Antibody mutations at the surface of an archaeal lipoate-protein ligase

The antibody Fv discussed here covers a patch of beta strands and neighboring loops on an archaeal lipoate-protein ligase, where hydrophobic side chains lie among charged ones. All structures and outcomes come from computer predictions, so real binding may differ.

Target (possibly one domain of the enzyme): MKNIKEVNGYSVGEIKASKYLRVVLRKKDDNVIEDIKIIGDFFAFPESAVDSLEDDLKGKTLEEALNIVEGYDVIFTGITKEDLKNAIKQAFKGGKNL

Starting Fv: VH: EVQLEQSGAELMKPGASVKISCKATGYTFTNNLIEWIKQRPGHSLEWIGEIIVGLGITYYNEKVKGKVTFTADASSNTAYMQLSSLTSEDSAVYYCARRNFGFNYWGQGTTLTVSS VL: DIELTQSPATLSVTPGDSVSLSCRASQSISNFLHWYQQKSHESPRLLIKYASESASGIPSRFSGSGSGTDFTLSINSVETEDFGVYFCQQALSIPLTFGGGTKLDIK

The predicted pose of the binder on its target:
Amino acid sequence: MKNIKEVNGYSVGEIKASKYLRVVLRKKDDNVIEDIKIIGDFFAFPESAVDSLEDDLKGKTLEEALNIVEGYDVIFTGITKEDLKNAIKQAFKGGKNL
Amino acid sequence: EVQLEQSGAELMKPGASVKISCKATGYTFTNNLIEWIKQRPGHSLEWIGEIIVGLGITYYNEKVKGKVTFTADASSNTAYMQLSSLTSEDSAVYYCARRNFGFNYWGQGTTLTVSS
Amino acid sequence: DIELTQSPATLSVTPGDSVSLSCRASQSISNFLHWYQQKSHESPRLLIKYASESASGIPSRFSGSGSGTDFTLSINSVETEDFGVYFCQQALSIPLTFGGGTKLDIK
């Protein structure tokens, strides 16, 4: 686990994609996403897709979240859906290392 | 257009505390990283840390432990950096910057002078 | 921490000269390297992002190259407004770090 940081109940996943990508999430009961933000050096089309995706990931388990990302109606440049899935996985692990 | 406007120069005595502000205009503040950078005269740039404004999540350079605190007020699009227990080594220009494909927008800088 | 070593520390040139500024990282940073220009009494300005991508509004005479540990900023035909200090910055891992700078001076 890299980049252990002070977080206000949030876990952080950060990967070495082709560009910077960070997922910040809070888990409920160690198995569902309560809140999530996707931050990084990328563009998304449509522009609102990232906000919509963040909303749709709330209340989801890791497995459900990864399936949603894979099928989401969004085109990224700078990162890939695989990059995003890996960052979400890392963020789920990060909370257990705090 | 994105702009970062910082509070004015400060002249402080050792041991005091100071709070520097960074007000953002021209974009949605809560979804971006605000970076803080120190530059002493004749020295390079030194990264102090960052804040994810909407979440209040902060990361500090280990070298500034106990010296610096970041806060933000999303309703006013303003980030803050507080420096405590000031010494002459804190005399510098302090910048805020937006991180988006590098530090793509910088505040004008706030000069802090700590003089006994 | 990832250290960045810039060379030379100072480079004296005549307008019209072409120059190359070096930045070397203490470990591989892939292409997570940005370049900034700082003129006297001004804030830094982003020039090159991710080793070789030009930032918005930057003249084409500025270009970057390199990957891994060795990076170069090139200025083709230096103009009088180009004099100042140039910093490289790694963006791979926290703490983010800057090089010591290269001062580009008029000869």

Numbering is sequential along each chain. Binder residues are marked VH or VL, and unmarked residues belong to the target. Initially, VH CDR-H2 covers V7, Y10, V24 and I39 and forms a salt bridge between VH E50 and R22. CDR-H3 meets the D41 loop, while VL lies along K16 to Y20. Each round is compared with the parent sequence, the best design up to that point.

Round 1. VH F101→Y / VH G102→E, both in CDR-H3. The phenylalanine rests against K19, D41, F42 and F43, with a backbone hydrogen bond to D41, which the glycine grazes. Predicted affinity decreases sharply. The tyrosine keeps F42 and bonds backbone to backbone with G40 instead, while the glutamate meets F43. An added acid near D41 may be displacing the loop.

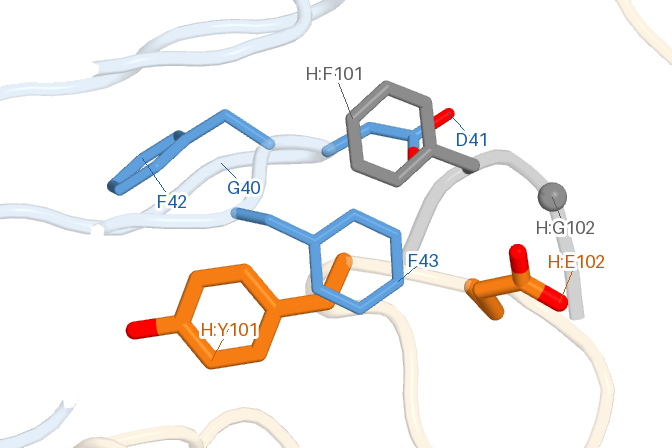
VH F101→Y / VH G102→E by G40 to F43, with the old binder overlaid on the new pose, old side chains gray, new ones orange and target residues blue. The close-ups each come from a single predicted structure, whose polar contacts are dashed; the text goes by what most predictions agree on, which may be fewer bonds.

Round 2. VH L55→F / VH R99→D. The CDR-H2 leucine contacts Y10, V24 and K37, and the CDR-H3 arginine lies against Y20, close to the similarly charged R22. The pair is computed to be very unfavorable. No reliable binding pose emerges, so removing the apparent repulsion is not enough here. The ring may be too bulky, or the aspartate may clash with D41.

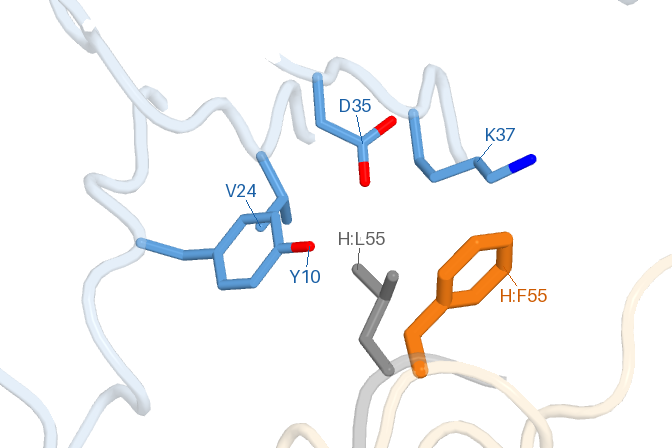
VH L55→F on the parent's pose, near Y10, V24 and K37.

Round 3. VH Y59→S / VL E53→R. The CDR-H2 tyrosine skims K5, V7, V12 and R22, and the CDR-L2 glutamate forms a salt bridge with K19. The modelled interface deteriorates badly, leaving the antibody's placement uncertain. Arginine would turn attraction to K19 into repulsion, and serine would cover less surface.

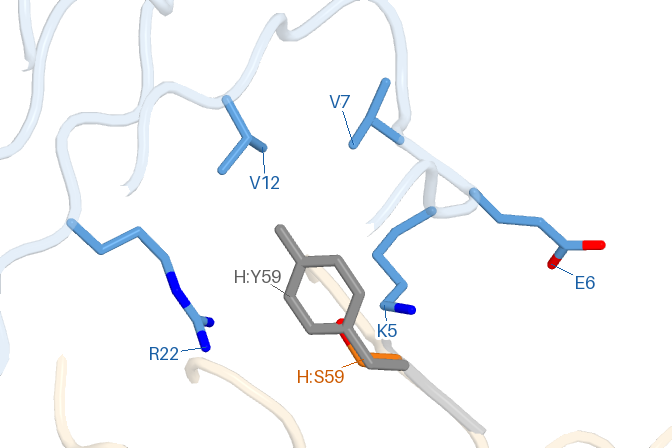
VH Y59→S on the parent's pose, near K5, V7, V12 and R22.

Round 4. VH L33→Q / VH G102→H / VL F32→L. The CDR-H1 leucine touches Y20 and I39, the glycine borders D41, and the CDR-L1 phenylalanine leans on K19 and Y20. Together these are predicted to be very harmful. With no dependable pose, the cause is speculative, but a polar amide beside I39 and the loss of the VL ring are both candidates.

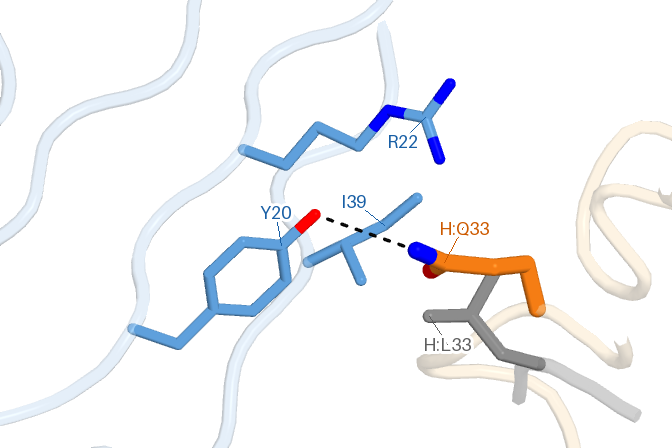
VH L33→Q beside Y20, R22 and I39.

Round 5. VH F101→I / VL F32→T. These rings both touch K19, with the first also covering D41 to F43 and the second Y20. The change is predicted to destabilize the complex severely, and the model cannot place the Fv with confidence. Smaller, beta-branched side chains probably cannot replace both flat surfaces at once.

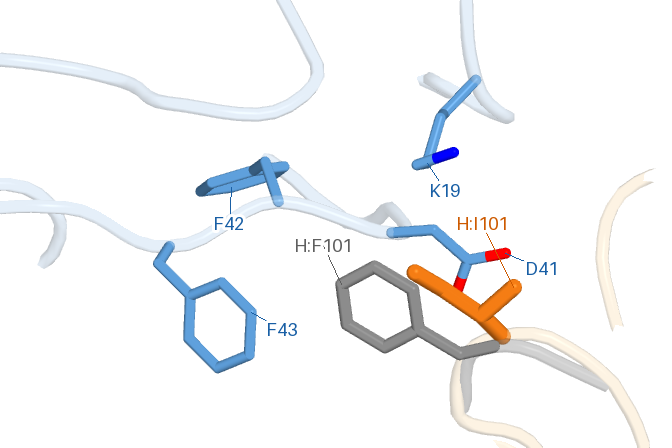
VH F101→I on the parent's pose, near K19 and D41 to F43.

Round 6. VH G56→L / VL E53→Q. The CDR-H2 glycine brushes N8, and the glutamate pairs with K19. Predicted affinity decreases. The leucine gains no real contact, and the glutamine only grazes K19. Glutamine keeps the shape without the charge, suggesting that the salt bridge matters, though losing glycine's flexibility could also contribute.

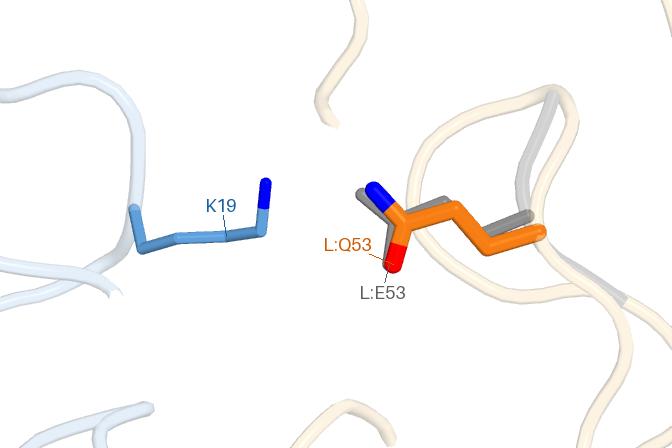
VL E53→Q beside K19.

Round 7. VH Y59→G / VL Y50→V. The VH tyrosine lightly contacts the area around R22. The one in CDR-L2 presses against K19 and D41 and hydrogen bonds to D41 and the Y20 backbone. The result is computed to be strongly unfavorable, with no convincing pose. Valine can make neither side-chain hydrogen bond, a plausible cause alongside the lost VH ring.

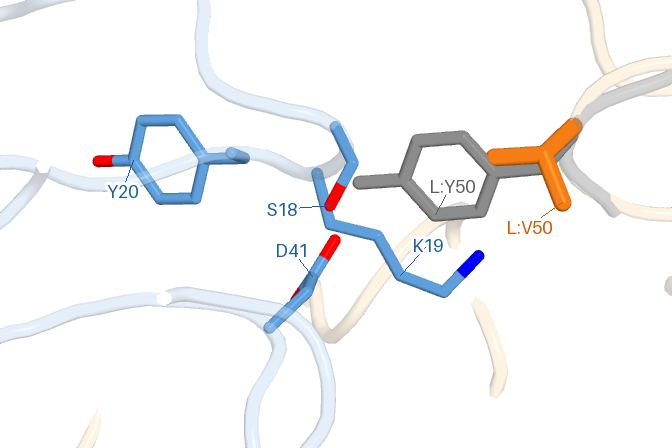
VL Y50→V on the parent's pose, near K19, Y20 and D41.

Round 8. VH L33→H / VH R99→A. Both original residues touch Y20, and the leucine also reaches I39. The modelled interface deteriorates. Histidine retains I39 and alanine makes no consistent contact, although VL F32 and VL L92 gain interactions with K16. Shortening the arginine may leave a gap, but the two effects cannot be separated.

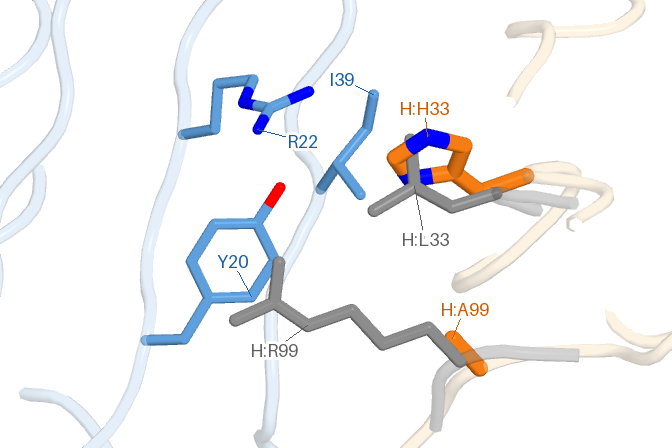
VH L33→H / VH R99→A beside Y20, R22 and I39.

Round 9. VH T58→E / VH R99→H. The CDR-H2 threonine has no regular target partner, while the arginine sits between Y20 and R22. Predicted affinity decreases greatly. No trustworthy pose is available to explain why, though this is another setback involving that arginine's replacement.

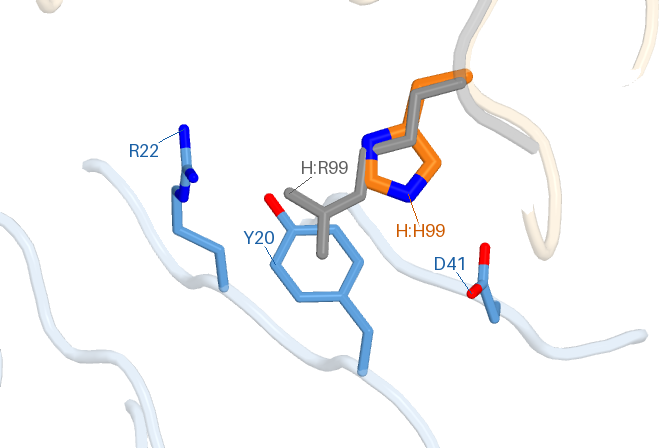
VH R99→H on the parent's pose, near Y20, R22 and D41.

Round 10. VH F101→L / VL I94→Y. The phenylalanine covers K19 and the D41 loop, and the CDR-L3 isoleucine just reaches R22. This combination is predicted to be harmful. Leucine keeps the original interactions except with F42, while tyrosine meets M1 and R22 and hydrogen bonds to the latter. These contacts do not readily explain the decline.

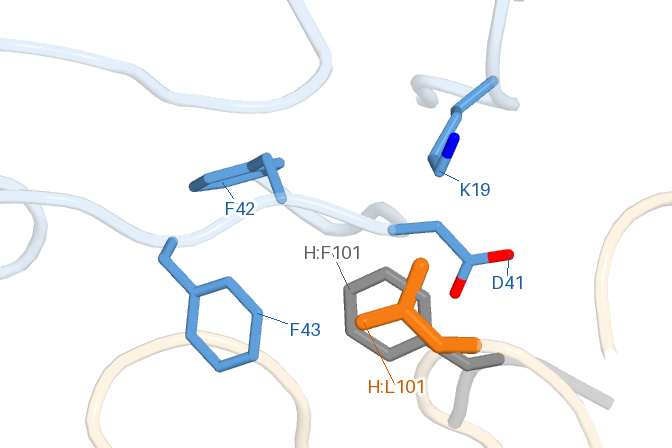
VH F101→L beside K19 and D41 to F43.

Round 11. VH I52→F / VL F32→H. The CDR-H2 isoleucine rests on I39, and the phenylalanine on K19 and Y20. Predicted affinity is essentially unchanged, and the parent sequence stays. The new VH ring keeps I39, while histidine keeps K19 and trades Y20 for hydrogen bonds to the A17 and S18 backbone. VH T58 gains a backbone bond to K5, but VH L55 loses K37, so gains and losses may cancel.

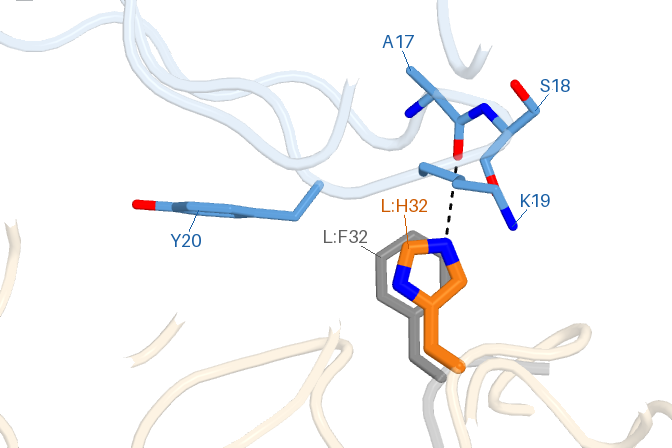
VL F32→H beside A17 to Y20.

Round 12. VH L33→A / VH N100→D / VL I94→L. The leucine contacts Y20 and I39, the CDR-H3 asparagine grazes D41, and the isoleucine grazes R22. The modelled interface deteriorates drastically, and the pose becomes unreliable. Alanine would leave I39 less covered, and aspartate could repel D41.

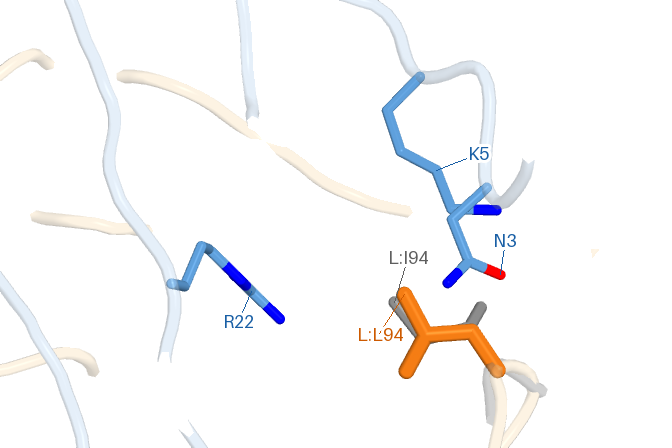
VL I94→L on the parent's pose, near N3, K5 and R22.

Round 13. VH Y59→W / VL L92→F. The tyrosine makes only glancing contacts, including with R22, and the CDR-L3 leucine touches K16. Predicted affinity increases, and both mutations enter the parent sequence. Tryptophan settles against R22. Phenylalanine keeps the K16 contact and adds a backbone hydrogen bond to it, and VL F32 now reaches K16 too. Broad aromatic faces suit long, positively charged side chains, which may account for the gain.

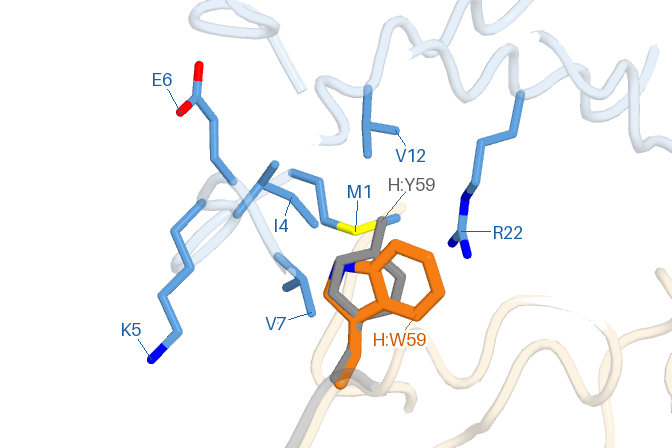
VH Y59→W near K5, V7, V12 and R22.

Round 14. VH R99→Y / VH F101→K. The arginine neighbors Y20 and R22, and the phenylalanine spans K19 and the D41 loop. The pair is predicted to destabilize the complex greatly, and no credible pose results. Lysine might pair with D41, but it would also put a charge beside K19 and the hydrophobic F43.

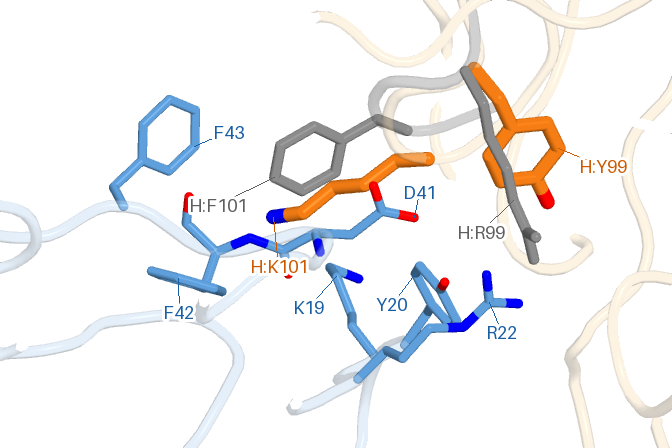
VH R99→Y / VH F101→K on the parent's pose, near K19, Y20, R22, D41 and F43.

Round 15. VH N31→D / VL S93→H. The CDR-H1 asparagine lies against K37, and the CDR-L3 serine brushes K16. These mutations are computed to be unfavorable. Aspartate forms no salt bridge with K37 and merely skims I39, while histidine stays marginal at K16. VH W59 gains V24, but an unpaired charge near a hydrophobic surface may cost more.

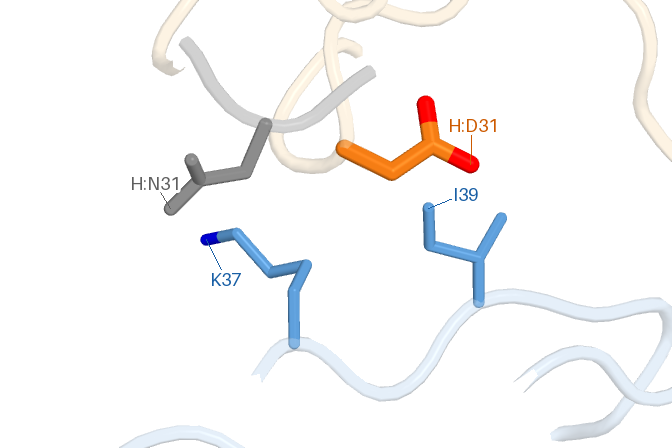
VH N31→D beside K37 and I39.

Round 16. VH L55→I / VH I57→L, both in CDR-H2. The leucine touches Y10 and K37, and the isoleucine V7 and Y10. The modelled interface improves, so both are carried forward. Each position keeps its partners, and VH L57, VH I52 and VH W59 now reach V24. VH N31 gains I39, while VH L33 loosens from Y20 and I39. Shifting the side-chain branch points probably fits the loop more closely to the strands.

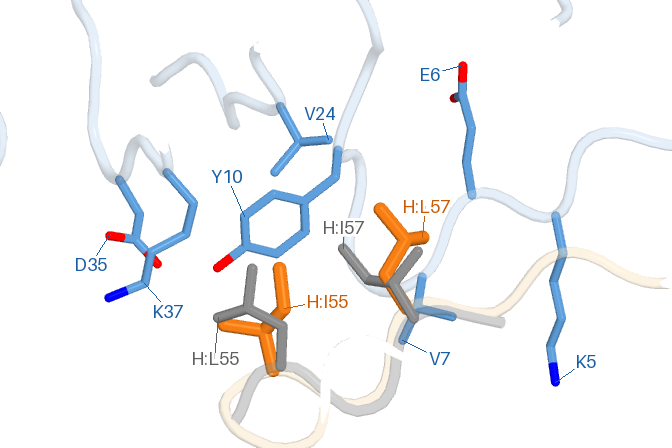
VH L55→I / VH I57→L near V7, Y10, V24 and K37.

Round 17. VH L33→F / VH N100→R / VH F101→H. The leucine now only brushes Y20 and I39, the asparagine skims G40 and D41, and the phenylalanine covers K19 and D41 to F43. The trio is predicted to be helpful and joins the parent sequence. VH F33 contacts R22 and I39. Histidine keeps D41, F43 and the backbone bond, and adds a hydrogen bond to the D41 backbone. Arginine touches the loop only lightly, though its charge may complement D41. These features seem to outweigh lost contacts, including VH R99 with Y20, but none can be credited alone.

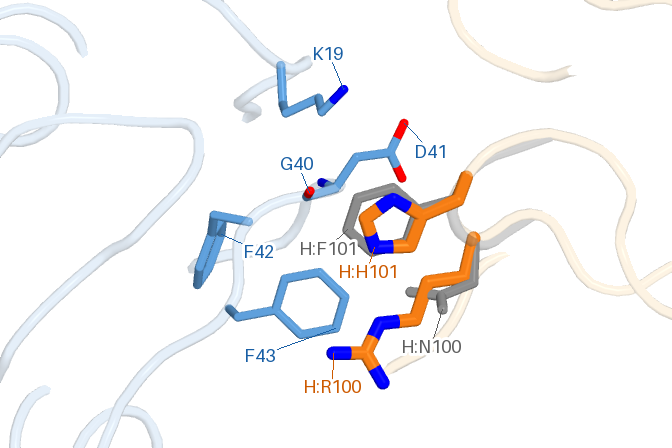
VH N100→R / VH F101→H near K19 and G40 to F43.

The best design combines rounds 13, 16 and 17, and its predicted affinity is far higher than at the start. In its confidently modelled complex, VH W59 and VL I94 rest against L98.

Final Fv: VH: EVQLEQSGAELMKPGASVKISCKATGYTFTNNFIEWIKQRPGHSLEWIGEIIVGIGLTWYNEKVKGKVTFTADASSNTAYMQLSSLTSEDSAVYYCARRRHGFNYWGQGTTLTVSS VL: DIELTQSPATLSVTPGDSVSLSCRASQSISNFLHWYQQKSHESPRLLIKYASESASGIPSRFSGSGSGTDFTLSINSVETEDFGVYFCQQAFSIPLTFGGGTKLDIK

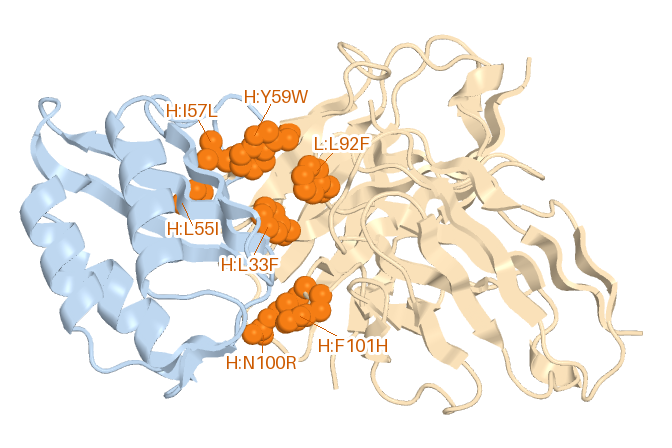
The final complex, with the target pale blue, the binder pale orange and mutated side chains as orange spheres.

The predictions favor hydrophobic coverage of Y10, V24 and I39, supplied by VH I52, I55 and L57, with aromatic rings at VH 33 and VH 59. Along K16 to Y20, they favor rings at VL 32 and VL 92. The polar anchors are VH E50 with R22, VL E53 with K19, VL Y50 with D41 and the Y20 backbone, and a VH 101 residue that covers F43 while hydrogen bonding to D41, as histidine does.

They disfavor designs that shrink VH 33, VH 59 or VL 50, remove the charge at VL 53, or add acids to CDR-H3. Every design replacing VH R99 also fares worse, despite its proximity to R22. Since mutations are always tested in groups, these preferences for individual positions remain inferences.